Researcher: The surface this nanobody covers is a mostly helical patch, part charged and part hydrophobic, on a metal dependent hydrolase from Staphylococcus.

The target sequence is MQQSDVISAAKKYMESIHQNDYTGHDIAHVYRVTALAKSIAENEGVNDTLVIELACLLHDTVDEKVVDANKQYVELKSFLSSLSLSTEDQEHILFIINNMSYRNGKNDHVTLSLEGQIVRDADRLDAIGAIGVCTNISICRTLW

The starting nanobody is EVQLVESGGGLVQAGGSLRLSCVASGITLEDRSLAWYRQPPGNERDWVATILSSGPFYADSVKGRFTVSRDNAKNTLYLQMNSLEPEDTATYYCWDIDSNIWGQGTLVTVSS

Co-folded model of the target and the binder:
């Protein structure tokens, strides 16, 4: 299975999870986060973006606030195992998704990989609405 | 208890500069996702700047004029504001994105 086939399958899975989103808001969020993460990865010199892209596409497929969160997580693991991915990549993607938010209190010092930090940063940027006011991440960074 | 306290606001002439500070207690700001927002009188809060692991990001309206930075030794987030314009008049808020804690704000008034 080529990487483009893996990405396409993840897009379809994500869209099936969000199928009741009549406005397209949740799906649009996922695609914005994916595009932002790819831009950040380019600026960080990360050439292999497969883990980043899959983590972005799949990060909202489990809602830990609902009673069915464990079932949703089992379904996500099953989906990842159906792809032509190494066990290491599957575990890495799940680790990023599970550890990119601060659900359990004051301490969030889980060490994310560079890929995980990129995914988390992209999600934070979309949450604050930065896409509408900064159209080029490289230009935004040059002011640092 | 986590608290964020902004300071450094005040009245300034157009073209002037101010530096805002946001001092944290109850958390360490190092490696956290932090932002500045502002609320112009009678309007909604608008994003100004963010500091993340991958670097700082700015709203188009403040690029080249404002600089966000962090001093880990002082547990303080800064916003350096240069070339201030009357449209920059607002209450400025510090936000810890990761814990969703806001400060109480500091008022900046830019007179023409």
């Amino acid at each position: 299975m080529q990487q483009s086939d893996v990405i396409s399958a993840a897009k379809k899975y994500m869209e099936s999870i969000h199928q009741n989103d009549y406005t397209g808001h949740d799906i649009a969020h996922v695609y914005r986060v994916t595009a932002l993460a790819k831009s950040i990865a380019e600026n960080e010199g990360v050439n292999d973006t497969l883990v980043i892209e899959l983590a972005c596409l799949l990060h909202d497929t489990v809602d830990e606030k609902v009673v069915d969160a464990n079932k949703q997580y089992v379904e996500l693991k099953s989906f990842l195992s159906s792809l032509s991915l190494s066990t290491e990549d599957q575990e890495h993607i799940l680790f990023i998704i599970n550890n990119m938010s601060y659900r359990n209190g004051k301490n969030d010092h889980v060490t994310l990989s560079l890929e995980g930090q990129i995914v988390r940063d992209a999600d934070r940027l979309d949450a604050i609405g930065a896409i509408g006011v900064c159209t080029n991440i490289s230009i935004c960074r040059t002011l640092w | 208890e986590v608290q964020l306290v902004e300071s450094g606001g005040g009245l300034v002439q157009a073209g002037g500069s101010l530096r805002l500070s946001c001092v944290a207690s109850g958390i360490t700001l190092e490696d956290r996702s932090l932002a500045w927002y502002r609320q112009p009188p009678g309007n909604e809060r608008d994003w100004v700047a963010t500091i993340l692991s991958s670097g700082p990001f700015y709203a188009d309206s403040v690029k080249g004029r404002f600089t966000v930075s962090r001093d880990n030794a002082k547990n303080t987030l800064y916003l350096q504001m240069n070339s201030l314009e009357p449209e920059d008049t607002a209450t400025y808020y510090c936000w810890d994105i990761d814990s969703n804690i806001w400060g109480q704000g500091t008022l900046v008034t830019v007179s023409s």

How do they meet?

Modeller: All structures and binding outcomes here are computed predictions, not measurements, and numbering is sequential along each chain, not by an antibody scheme. The binder's CDR2 lies against target Arg120, Asp121, Arg124 and Leu125. Framework Tyr37 and Trp47 meet target Ile128, while CDR1 and CDR3 reach the target loop carrying Tyr102 and Asp108. Each design makes its swaps in the parent sequence, the binder's best version so far, and is compared with it.

Researcher: What does D98G do in CDR3?

Modeller: Predicted affinity decreases sharply. Binder Asp98 rests against target Tyr102 and forms a salt bridge with Arg124. Glycine can do neither, and the binder has no reliable placement. Losing that charge pair is a plausible cause, though glycine may also loosen the loop.

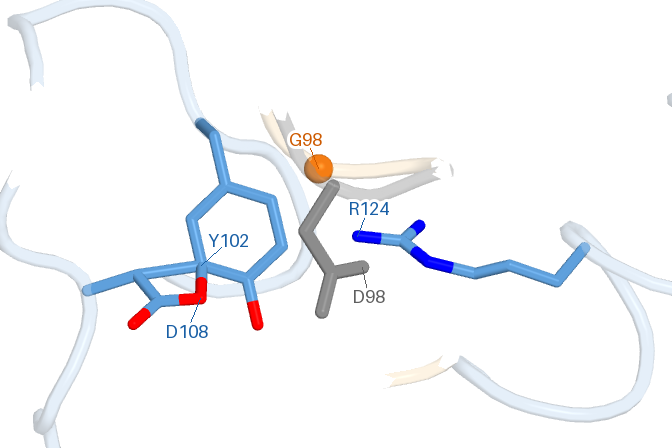
D98G near target Tyr102, Asp108 and Arg124, with the old side chain gray, the new one orange and target residues blue. Dashes in these pictures mark polar contacts in a single prediction; only those that persist from model to model count as bonds in the text.

Researcher: And D98F together with A59M?

Modeller: Predicted affinity is far lower, with no dependable pose. Phenylalanine offers bulk but cannot form the salt bridge to target Arg124. Binder Ala59 in CDR2 has no steady target contact, and its swap's share of the loss is unknown.

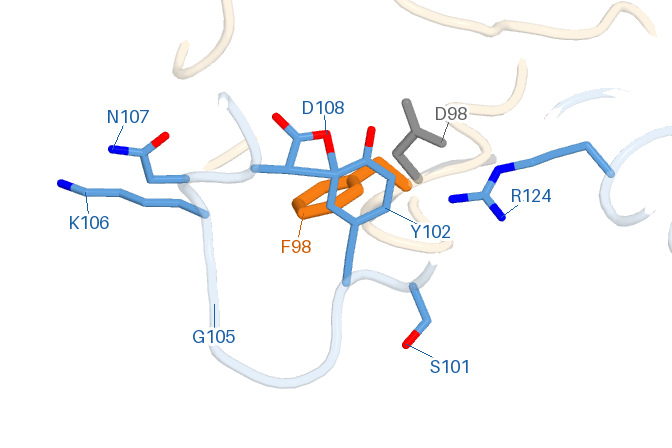
D98F overlaid on the parent pose, near target Tyr102, Asp108 and Arg124.

Researcher: What about I51L and P56E in CDR2?

Modeller: The modelled interaction gets weaker, and the pose becomes uncertain. Binder Ile51 makes no lasting target contact and Pro56 only grazes target Trp144, so contacts explain little.

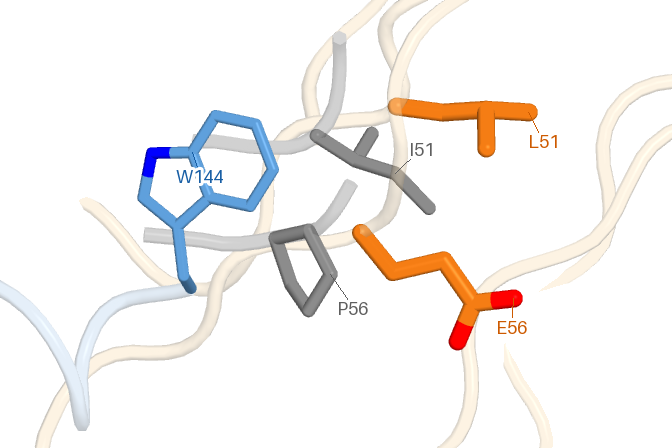
P56E and I51L, shown with target Trp144.

Researcher: How does P56A fare alone?

Modeller: Predicted binding is greatly reduced, leaving no settled pose. Trading away a faint touch on target Trp144 seems too little to account for that. Proline restricts the backbone, so it may hold CDR2 in shape.

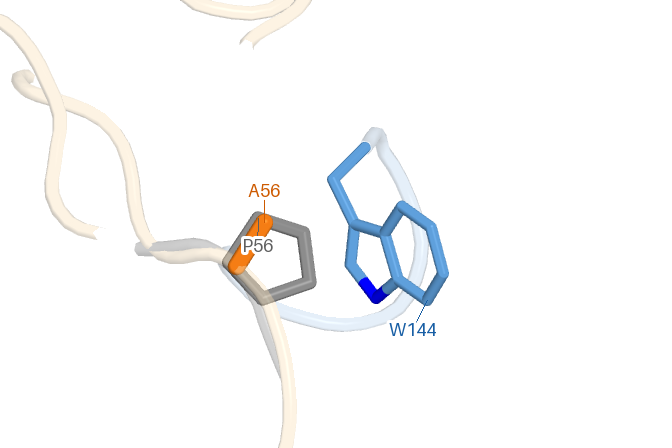
P56A beside target Trp144.

Researcher: And P56S?

Modeller: Predicted affinity again drops steeply, and the placement is unreliable. Neither a small polar nor a small nonpolar residue stands in for binder Pro56, which fits a structural role for its ring.

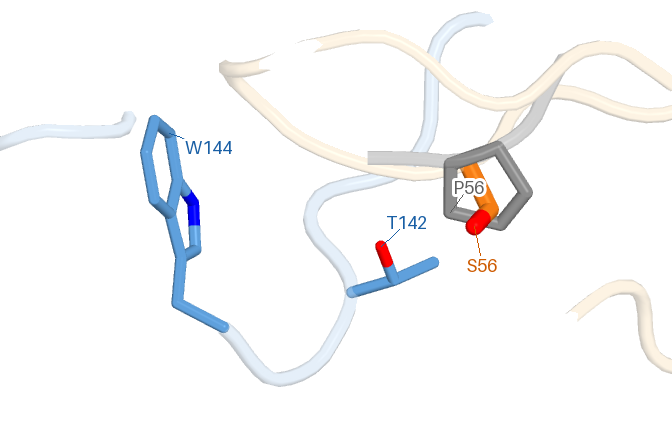
P56S with target Thr142 and Trp144.

Researcher: What happens with L52Q and S53N?

Modeller: The modelled interaction gets much weaker. Binder Leu52 lies against target Asp121, Arg124 and Leu125, while Ser53 hydrogen bonds to Arg120 and, through a backbone bond, to Asp121. With the two amides, no clear pose emerges. A polar group may suit the leucine's site poorly, but either swap could be responsible.

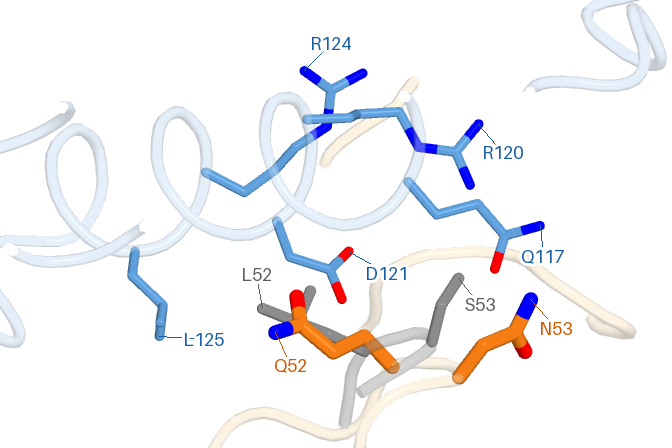
L52Q and S53N overlaid on the parent pose, near target Arg120, Asp121, Arg124 and Leu125.

Researcher: What does S54V do?

Modeller: Predicted affinity increases. Binder Ser54 makes side-chain and backbone hydrogen bonds with target Asp121. Valine keeps the backbone bond and nestles against target Glu44, Gln117 and Asp121, so nonpolar bulk appears to be worth more here than the hydroxyl. The pose shifts too: binder Ser53 gains a hydrogen bond to Asp121 and Phe57 reaches target Ile40, while Trp95 leaves target Ile128. S54V enters the parent sequence.

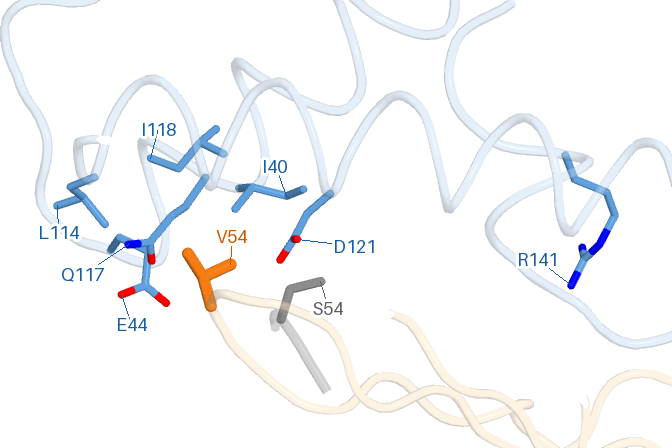
S54V among target Ile40, Glu44, Gln117, Ile118 and Asp121.

Researcher: And R32K in CDR1?

Modeller: Predicted binding is essentially unchanged. In this parent, binder Arg32 leans on target Tyr102, without its starting salt bridge to Asp108. Lysine keeps the positive charge and only brushes those residues. The parent keeps arginine.

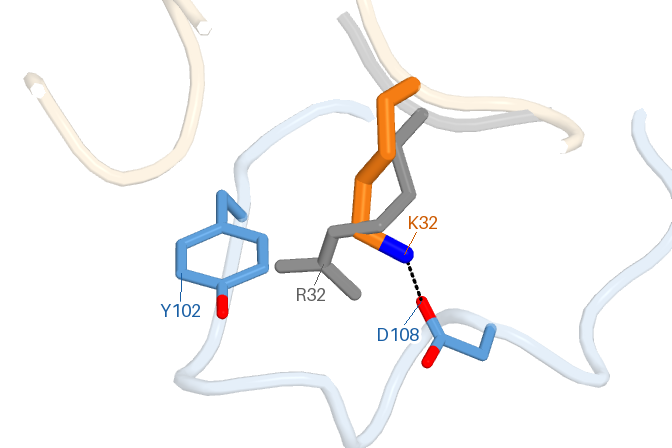
R32K near target Tyr102 and Asp108.

Researcher: What about S33G with S53D?

Modeller: The modelled interaction gets stronger. Where binder Ser53 hydrogen bonds to target Arg120 and Asp121, aspartate forms salt bridges with Arg120 and Arg124 and keeps the backbone bond to Asp121. The arginines probably offset the like charge of nearby Asp121. Gly33 gives up most of serine's contact with Arg124, but binder Asp31 gains a backbone hydrogen bond to it. Binder Trp95 now meets target Ala127 and Ile128, while Phe57 loses Ile40. The salt bridges are an appealing explanation, although neither swap is seen alone. Both carry forward.

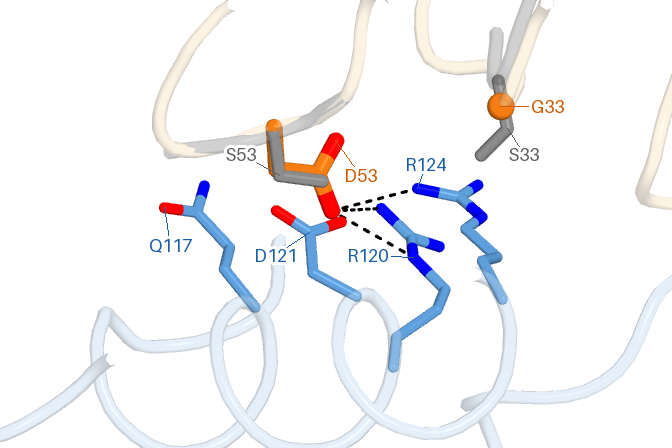
S53D and S33G with target Gln117, Arg120, Asp121 and Arg124.

Researcher: How do L52F and S99T fare?

Modeller: Predicted affinity is lower. Phe52 touches the same target residues as leucine, Asp121, Arg124 and Leu125, while Thr99 in CDR3 has less contact with target Tyr102 than serine does. The pose moves: binder Phe57 regains target Ile40, but Asp53 sits less closely on Asp121 and Trp95 loses Ala127. The ring may be too bulky, though threonine could contribute.

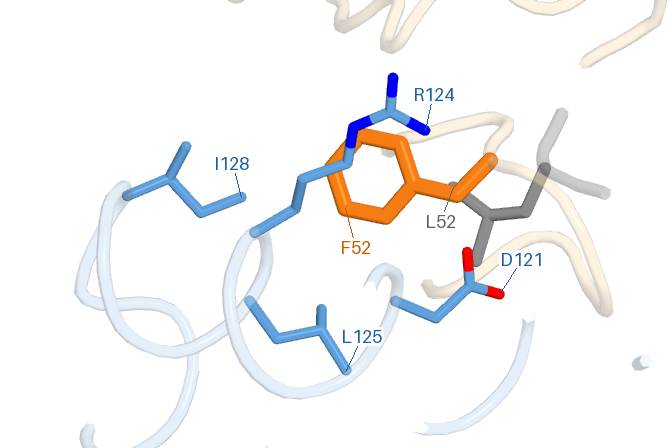
L52F beside target Asp121, Arg124, Leu125 and Ile128.

Researcher: And G33A with D53W?

Modeller: Predicted binding is reduced by a wide margin. Binder Ala33 rests on target Arg124, and Trp53 spreads over target Glu44, Leu114, Gln117 and Ile118, but the salt bridges from position 53 disappear. In the shifted pose, binder Trp47, Val54 and Trp95 also lose contacts. The added surface apparently cannot make up for those losses, although the swaps' effects cannot be separated.

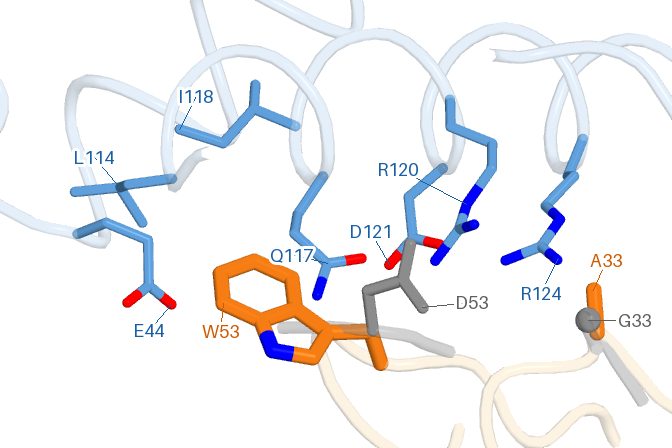
D53W and G33A with target Glu44, Leu114, Gln117, Ile118, Arg120 and Arg124.

Researcher: What do D53Q and D98E do?

Modeller: Predicted affinity falls a long way, and no trustworthy pose remains. Both binder aspartates pair with target Arg124, and Asp53 also with Arg120. Glutamine removes a charge, while glutamate keeps its charge on a longer arm. Either might disrupt the pairing.

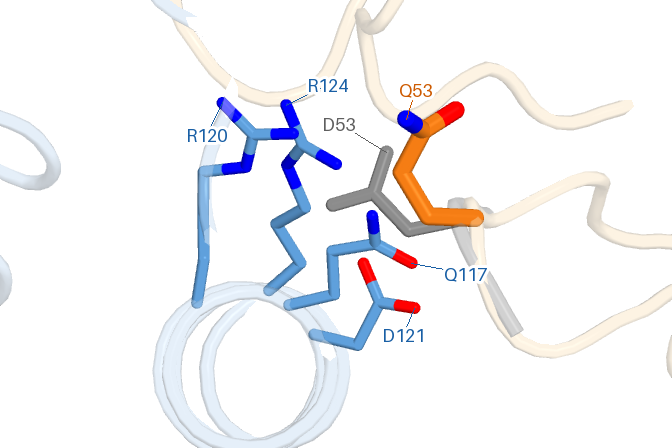
D53Q near target Gln117, Arg120, Asp121 and Arg124.

Researcher: What about I27V and D31S in CDR1?

Modeller: Predicted binding stays about level. Binder Val27 loses isoleucine's marginal contact with target Tyr102. Ser31 keeps the backbone hydrogen bond to target Arg124, which probably does not need the aspartate side chain. Neither swap is kept.

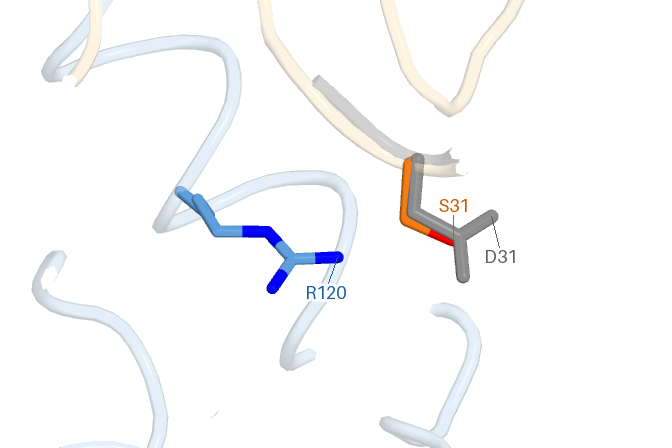
D31S shown with target Arg120.

Researcher: And R32K combined with I97V?

Modeller: Predicted affinity is higher. Binder Lys32 keeps arginine's contact with target Tyr102 and adds a salt bridge to Asp108. Val97 in CDR3, like the larger isoleucine, lies against target Arg124 and Ile128. The pose shifts, bringing binder Ala35 and Tyr37 against Ile128 and Trp47 against target Ala130, while Tyr37, Trp95 and Trp102 leave target Ile131. R32K alone makes no clear difference in an earlier parent, so the gain may depend on the combination or the background. Both swaps join the parent sequence.

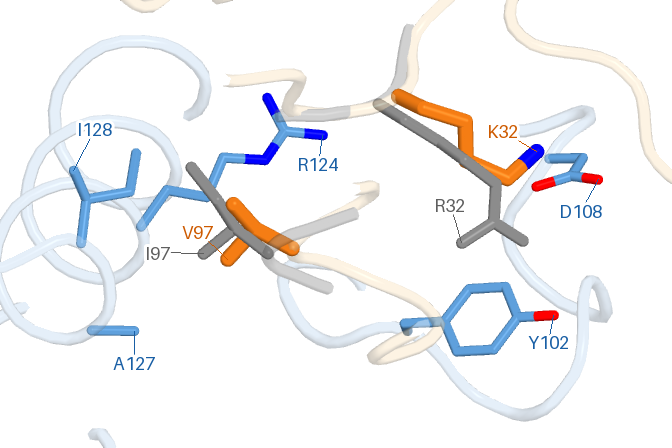
I97V and R32K with target Tyr102, Asp108, Arg124, Ala127 and Ile128.

Researcher: What happens with F57N and S99Q?

Modeller: The modelled interaction is about as strong as before. Binder Phe57 in CDR2 covers target Ile40, Leu125 and Val133, whereas asparagine just skims Leu125. Gln99 keeps serine's contact with target Tyr102. The pose slides, trading some contact with target Ile128 and Ala130 for Ile131, which may compensate for the missing ring. The parent stands.

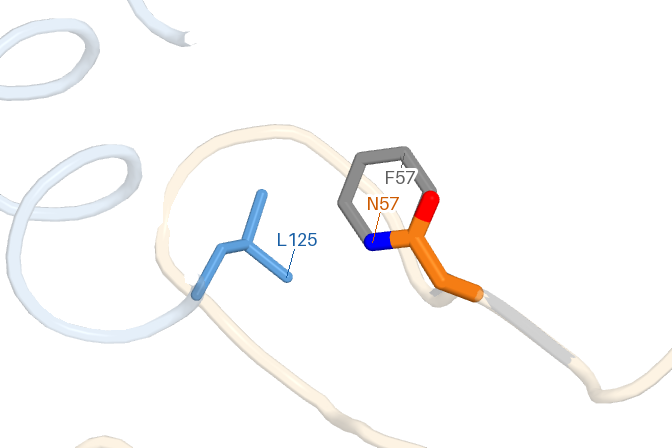
F57N near target Leu125, with the old binder overlaid on the new pose.

Researcher: And L52N with D98P?

Modeller: Predicted affinity decreases heavily, with no convincing placement. Asparagine puts a polar group where binder Leu52 meets target Asp121, Arg124 and Leu125. Proline removes Asp98's salt bridge to Arg124 and constrains CDR3. Both are plausible causes.

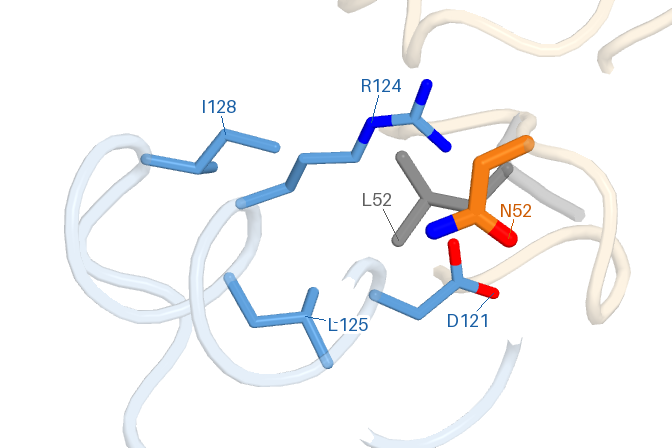
L52N overlaid on the parent pose, near target Asp121, Arg124, Leu125 and Ile128.

Researcher: What does F57W do?

Modeller: Predicted binding hardly changes. Tryptophan keeps phenylalanine's contacts with target Ile40 and Leu125 but misses Val133. This binder position seems tolerant, and the parent retains Phe57.

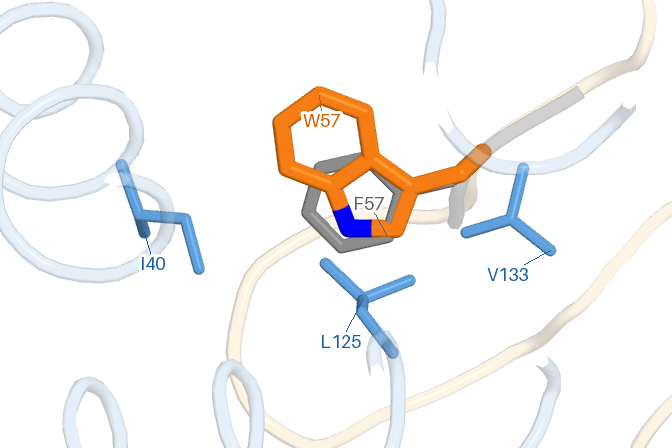
F57W with target Ile40, Leu125 and Val133.

Researcher: And T50V with V97I?

Modeller: Predicted affinity holds roughly steady. Binder Val50 in CDR2 touches target Ile128 as the similarly shaped threonine does, and Ile97 keeps valine's contacts with Arg124 and Ile128. Elsewhere, some contact with target Ile128 and Ala130 gives way to Ile131, and binder Asp46 gains a hydrogen bond to target Thr135. The result suggests valine is not essential at position 97. Neither swap carries forward.

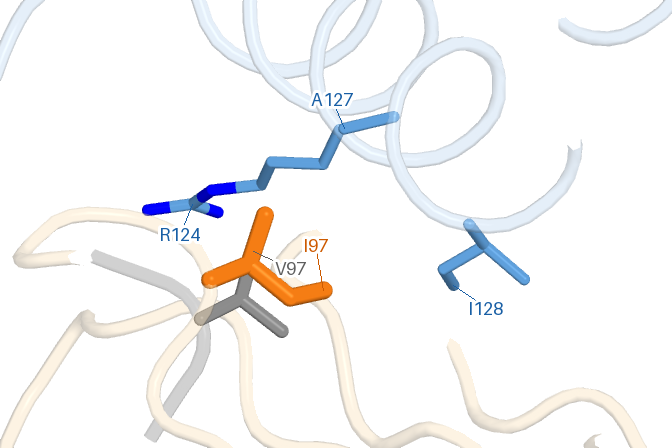
V97I beside target Arg124, Ala127 and Ile128.

Researcher: Which design is best overall?

Modeller: The one carrying R32K, S33G, S53D, S54V and I97V. Its predicted affinity is far higher than the starting nanobody's, and its interface is modelled with confidence.

Its sequence is EVQLVESGGGLVQAGGSLRLSCVASGITLEDKGLAWYRQPPGNERDWVATILDVGPFYADSVKGRFTVSRDNAKNTLYLQMNSLEPEDTATYYCWDVDSNIWGQGTLVTVSS

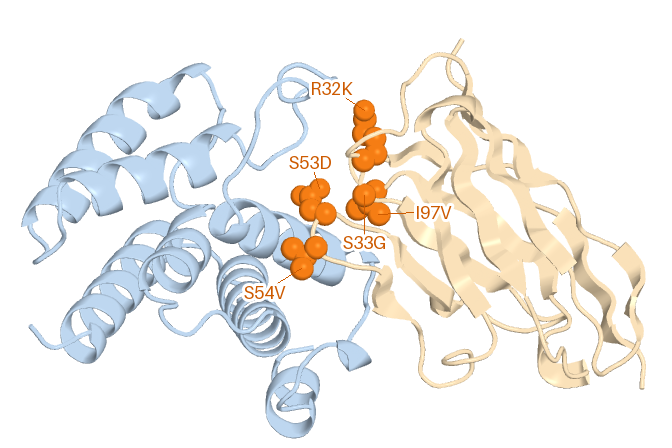
The whole final complex, with the target pale blue, the binder pale orange and side chains that differ from the start as orange spheres.

Researcher: So what does this target want from a binder?

Modeller: The predictions favor short acidic side chains facing its arginines: binder Asp53 for target Arg120 and Arg124, and Asp98 for Arg124. In CDR2 they favor a small nonpolar valine at 54, a medium aliphatic leucine at 52 against target Leu125, and proline at 56, probably for loop shape. Binder Tyr37, Trp47, Thr50, Trp95 and Val97 supply a largely hydrophobic cover for target Ile128, though the aromatics among them are never varied. Lys32, next to Gly33, offers a positive charge to target Asp108. Positions 27, 31 and 57 look more forgiving.

The predictions argue most clearly against replacing Pro56 or stripping away Asp98's side chain. With less certainty, because those swaps come in pairs, they also disfavor polar or aromatic residues at 52 and amides or a bulky ring at 53.